# Binder design against an Actinomycetota MIP18 family-like domain-containing protein

Target sequence: MTDANVTIPPLDDVEEAMRDVVDPELGINVVDLGLVYGIEIDDEAVATVNMTLTSAACPLTDVIEEQTRSALVRSGLCSDLKINWVWMPPWGPEKITDDGREQLRALGFTV

Starting binder sequence: PSEEEIYRMMLERAIREYYRVYFMRKAVMRIREAIGESSPVLDRILEALRENLIYYRFMIYMLERRLRELARENQ

A model of the two together, with the target as the first chain:
Amino acid sequence: MTDANVTIPPLDDVEEAMRDVVDPELGINVVDLGLVYGIEIDDEAVATVNMTLTSAACPLTDVIEEQTRSALVRSGLCSDLKINWVWMPPWGPEKITDDGREQLRALGFTV
Amino acid sequence: PSEEEIYRMMLERAIREYYRVYFMRKAVMRIREAIGESSPVLDRILEALRENLIYYRFMIYMLERRLRELARENQ
């Protein structure tokens, strides 16, 4: 049953909120790093975020999940969160935004 | 040893070194938090540890990419 008081956030608002989620070592948000492969929002305002990391070996999933929950759920934007960690296709630098490339170059990466 | 085995050994070492620095940085961050004020010495140490984390993450990414390329070549 659909609750008439459930407000479904626009996808653009959810994507913008994801810019508050950062890779804690690089200091660059996950959107600019190209780590967000997709976002879906259902009719109950539950966000499903398909995310990756630069490597599955790194221990950053818990920190990023906590930041994402804060940005999307505790903020009141979404009712709940599901994160699908996806390792295929492997992350690559072609997914980085122009702003992300500038920040990575400042860290010494050739992008 | 094969080229693939060499890269796997390098990858395993890079991952071990990453985690060593990762936990060292966490420990230093806890010390700085306990002090409760700015410490230029600790800030310098934390930046150096962060630079090492970034270096090892780059190595891990490059080694993982190379291993994927080798797996594709061997199909």

All structures and changes in binding described here are predictions, and none was measured.

## The helices around target E25

The first candidate, L46→I + L53→A + Y55→R, ranked higher than the starting binder and became the parent. Binder L53 had rested against target E25, whereas alanine only grazed it, and binder R50 now leaned on that glutamate. Binder R57 lost its hydrogen bond to target T54. Positions 46 and 55 made no lasting target contact before or after. The contacts do not explain the gain, and no single replacement can be credited.

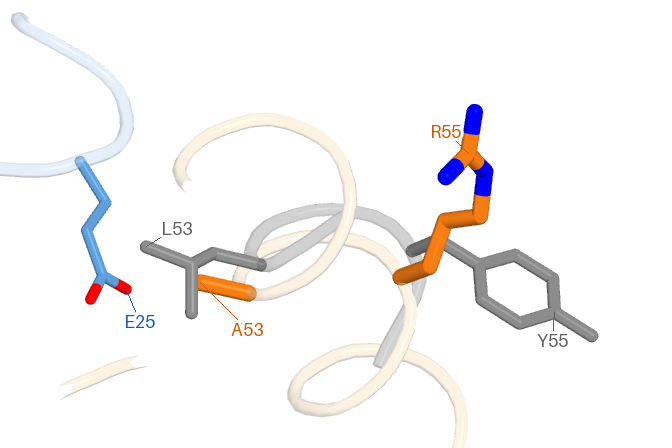
Binder L53→A and Y55→R near target E25, with old side chains gray, new ones orange and target residues blue. Dashes in these pictures mark polar contacts in a single prediction; the text follows the consensus of the predictions, so the two can differ.

Y22→V + R25→K + R57→E ranked far lower, and the binder could not be placed reliably. In the parent, binder Y22 lay against target P59 and L60, binder R25 brushed target P24 and E25, and binder R57 formed salt bridges with target D23 and E25. Putting a negative charge beside those carboxylates is a plausible cause, although it was never tested alone.

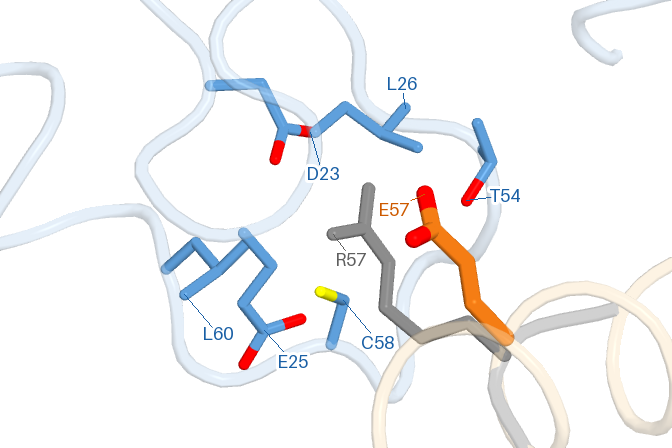
Binder R57→E, laid onto the parent's pose, with target D23, E25, L26, T54, C58 and L60.

Predicted binding was also much weaker with I15→A + R50→P + E64→I, which left the binding geometry uncertain. Binder I15 had lightly touched target A57, and binder E64 had sat against target S55. Binder R50 had hydrogen-bonded to the backbone of target E25. Proline cannot donate that bond and tends to distort a helix, making it a suspect among the three.

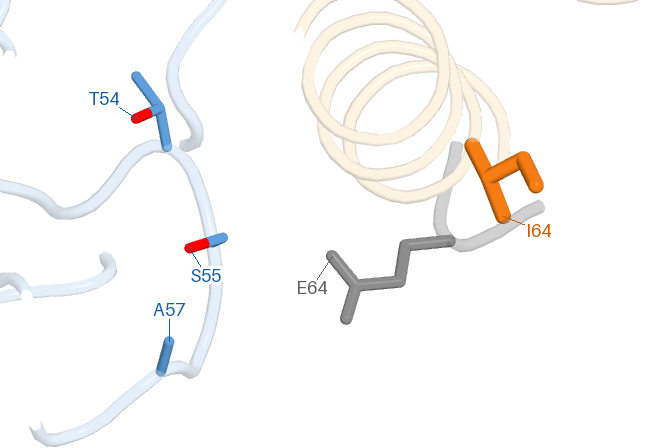
Binder E64→I beside target T54, S55 and A57.

## Helix 1 and the central contacts

E33→A left the ranking essentially unchanged, so the parent was retained. Neither side chain at this helix 1 position engaged the target consistently, which fits the lack of effect.

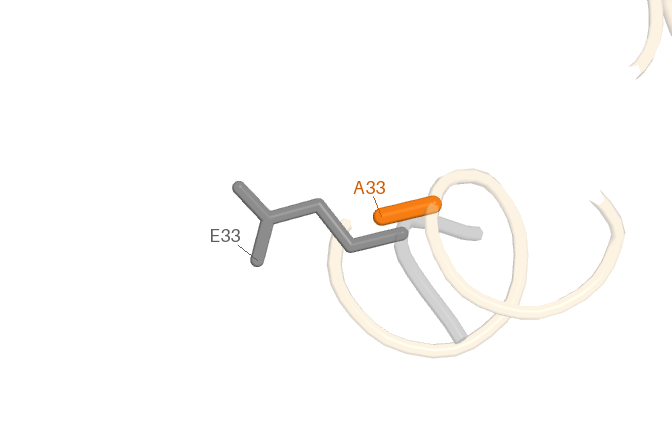
Binder E33→A, with no target residue close enough to show.

With Y18→L, predicted binding was weaker. Binder Y18 had hydrogen-bonded to target E25 while lying against both E25 and P59. Leucine, shorter and lacking a hydroxyl, kept only a faint contact with P59. Binder Y22 picked up a hydrogen bond to target E25 and binder R25 a salt bridge, but these apparently did not make up for the loss.

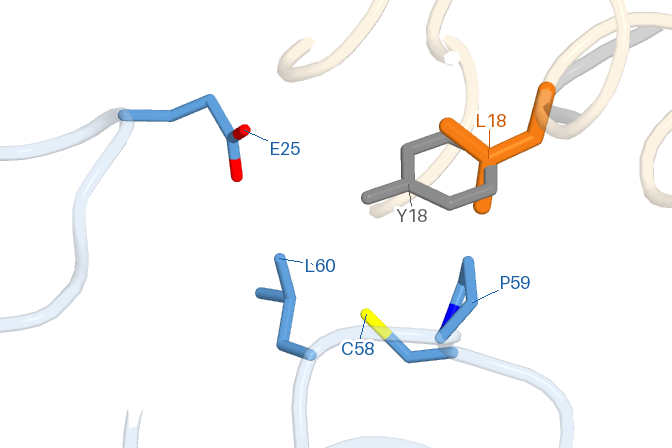
Binder Y18→L among target E25, C58, P59 and L60.

The next candidate, E12→A, ranked level with the parent and was not kept. Binder position 12, also on helix 1, had no persistent contact with the target as either glutamate or alanine.

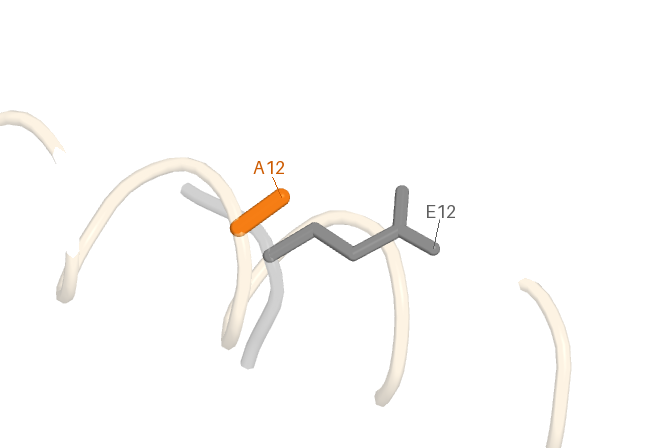
Binder E12→A, with no target residue within drawing range.

I54→L made little difference to predicted binding and was set aside. On helix 2, binder I54 had nestled against target E25, L26 and F109. Leucine kept E25 and L26 but gave up F109, suggesting that a similarly sized hydrophobic side chain can serve here without reproducing every contact.

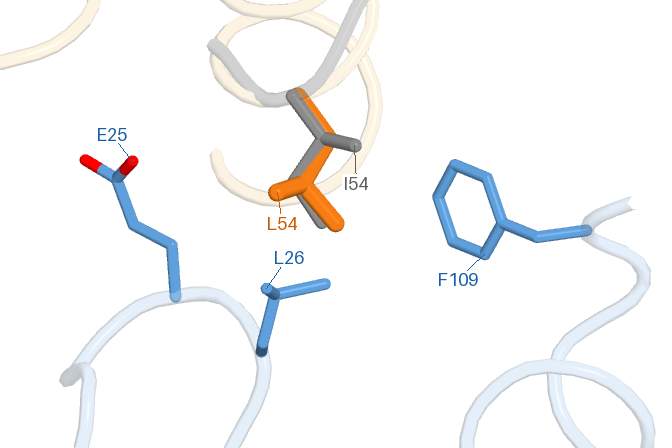
Binder I54→L facing target E25, L26 and F109.

Y18→I + R50→Q + I60→L ranked well below the parent. Binder Q50 preserved the arginine's hydrogen bond to the target E25 backbone. Binder L60 met target S55 more fully than isoleucine had, and binder R57 gained contact with target L60. Binder I18, however, reached only target P59 and no longer held E25. That loss echoes the leucine result, although the other replacements may have contributed.

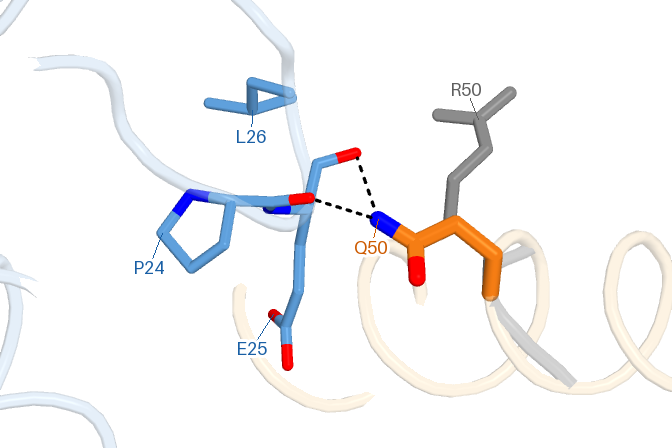
Binder R50→Q beside target P24, E25 and L26.

Y18→F weakened predicted binding sharply, leaving no dependable model of the complex. Phenylalanine retains the ring and removes only the hydroxyl, so the hydrogen bond from binder Y18 to target E25 is probably important. The contacts do not reveal why phenylalanine fared worse than leucine, which also lacks that group.

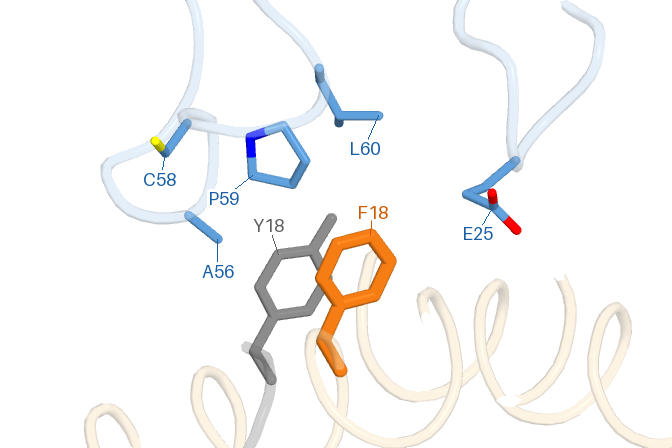
Binder Y18→F with target E25, A56, C58, P59 and L60.

At the neighboring position, Y19→R ranked about the same as the parent and was not adopted. Arginine maintained the tyrosine's hydrogen bond to the backbone of target A57 but lost its contact with target P59. Meanwhile, binder Y18 settled against target C58 and binder A53 against target E25. This position may need a hydrogen-bond donor more than an aromatic ring.

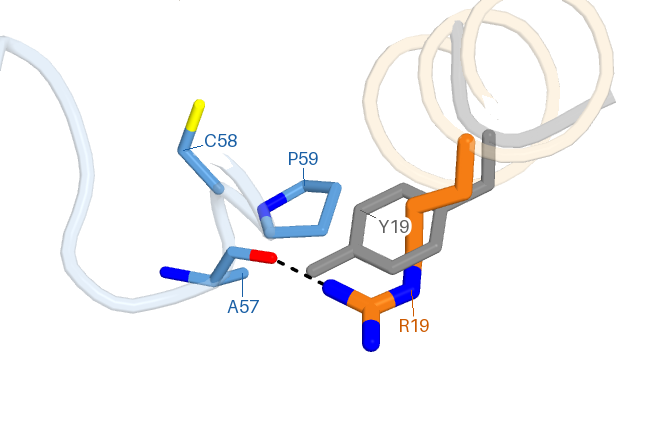
Binder Y19→R next to target A57, C58 and P59.

## Helix 2 along target L26, F109 and W91

R50→P on its own ranked far lower, with no trustworthy placement of the binder. It removed the side chain that lay along target E25 and bonded to its backbone, so this replacement alone could account for the earlier result with I15→A + R50→P + E64→I. Helix distortion and the lost hydrogen bond are both plausible causes and cannot be separated here.

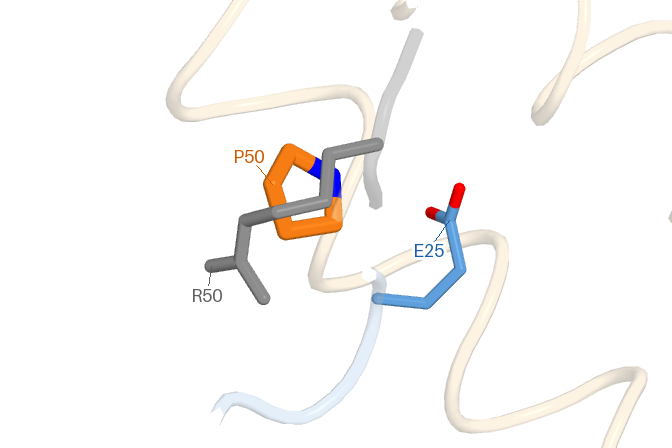
Binder R50→P opposite target E25.

E51→M strengthened predicted binding, and this candidate became the parent. Binder E51 had no regular partner on the target, whereas methionine reached target F109. A flexible, nonpolar side chain suits an aromatic surface better than a carboxylate does, and it probably extended the hydrophobic contact already made by binder I54.

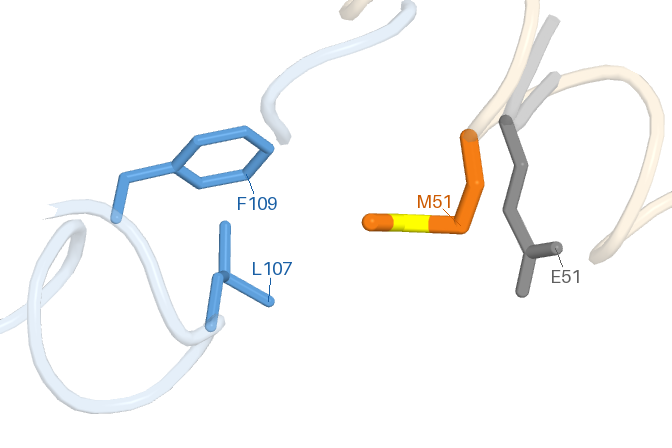
Binder E51→M near target L107 and F109.

Against this new parent, I54→R + Y61→F + R68→Q ranked much lower. Binder R54 bonded to the target E25 backbone and touched target L107, but abandoned the isoleucine's contacts with L26 and F109. Binder M51 also lost target F109, although binder F58 gained it. Binder F61 kept target W91 and P93 but not G92, and binder Q68 lost the arginine's contact with target P90. A charge in the hydrophobic patch may have been costly, but the effects were not isolated.

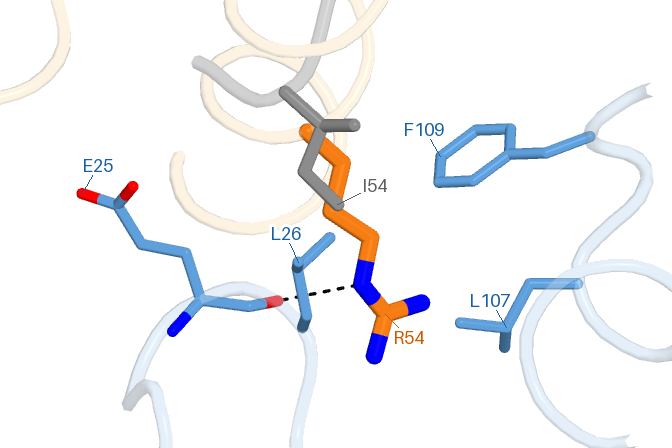
Binder I54→R among target E25, L26, L107 and F109.

Y61→V ranked higher and was carried forward as the parent. Binder Y61 had covered target W91, G92 and P93. Valine kept W91 and P93, released G92 and added target T54. Elsewhere, binder R65 formed a salt bridge with target E94, binder F58 reached target L104, and binder Y19 closed against target A57. The smaller side chain may have let the binder seat more snugly, which would explain new contacts on both helices.

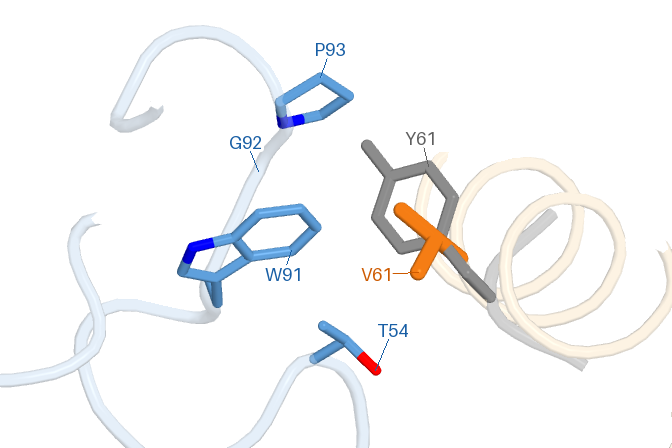
Binder Y61→V with target T54, W91, G92 and P93.

## Both helices across the target loops

Predicted binding was far weaker for Y18→K + M51→L + A53→Y. Binder K18 lost the tyrosine's hold on target E25 and P59 and merely skimmed target S55. Binder I15 and Y19 lost their nonpolar contacts with target A57, and Y19 also left P59. Binder L51 kept target F109 but not L107, which methionine had reached in the parent. Binder Y53 gained fuller contact with target E25, and binder M62 met target P93. The loosening of helix 1 fits the other results at position 18, though lysine cannot be blamed alone.

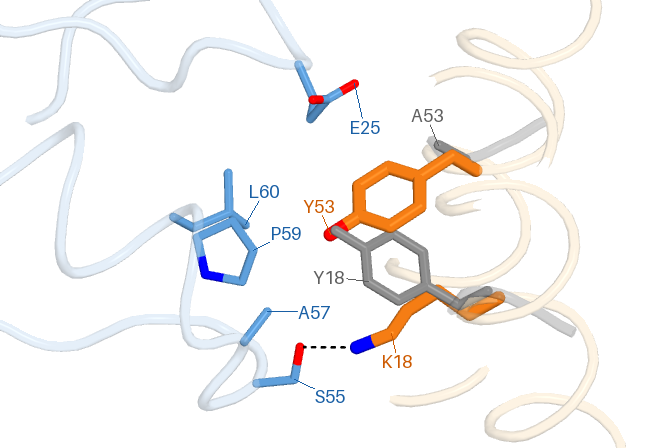
Binder Y18→K and A53→Y with target E25, S55, A57, P59 and L60.

Y19→R + I54→E + R65→A fell far down the ranking, and no credible bound arrangement emerged. Y19→R had been neutral on an earlier parent, which directs suspicion toward the other two. Binder E54 would put a carboxylate beside target E25 and the nonpolar L26 and F109, while binder A65 could not maintain the salt bridge to target E94. Either or both may have mattered.

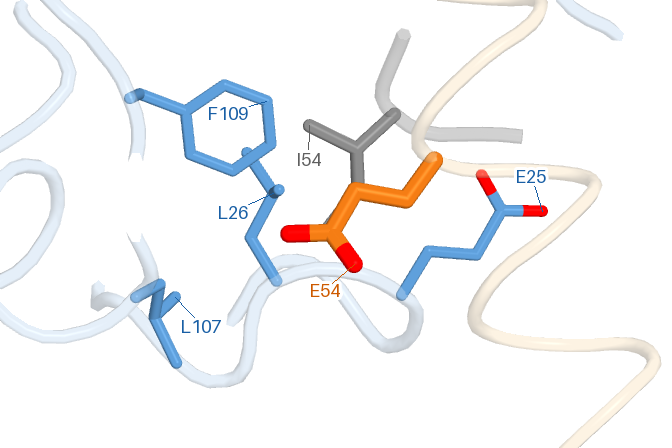
Binder I54→E with target E25, L26, L107 and F109.

## The resulting interface

The best design carried L46→I + E51→M + L53→A + Y55→R + Y61→V. It ranked far higher than the starting binder, and its interface was predicted with confidence.

Final binder sequence: PSEEEIYRMMLERAIREYYRVYFMRKAVMRIREAIGESSPVLDRIIEALRMNAIRYRFMIVMLERRLRELARENQ

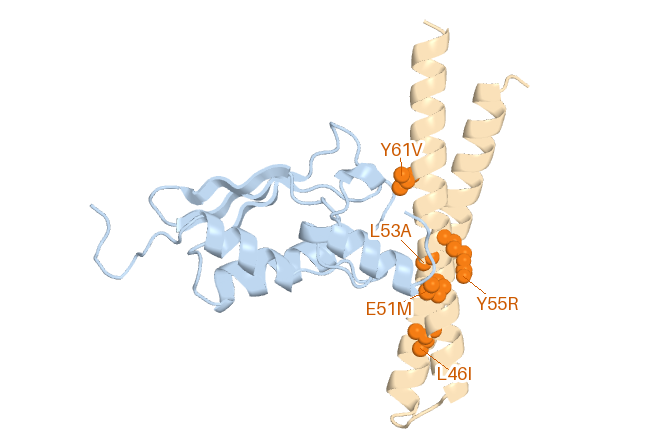
The final complex, with the target pale blue, the binder pale orange and side chains that differ from the start as orange spheres.

The predictions favor a binder that surrounds target E25 with hydrogen-bond donors and positive charge. Tyrosine at binder position 18 has the clearest support, since every candidate that replaced it ranked lower. Binder R50 bonds to the E25 backbone, and binder R57 pairs with target D23 and E25. Nearby, binder Y19 and Y22 cover target P59, and position 19 tolerated arginine, which kept the bond to the target A57 backbone.

Along helix 2, the predictions favor nonpolar side chains against target L26, L104, L107 and F109: methionine at binder position 51, isoleucine or leucine at 54, and the retained F58. At binder position 61, compact valine was preferred to tyrosine against target W91 and P93. Binder E64, R65 and R68 meet target S55, E94 and P90 respectively, although none was tested alone. Binder positions 12 and 33 accepted alanine with little effect.

The clearest things to avoid are losing the hydroxyl at binder position 18 and placing proline at 50. A charge at binder position 54 or an acid at 57 also looks unfavorable, although that evidence comes only from combined replacements.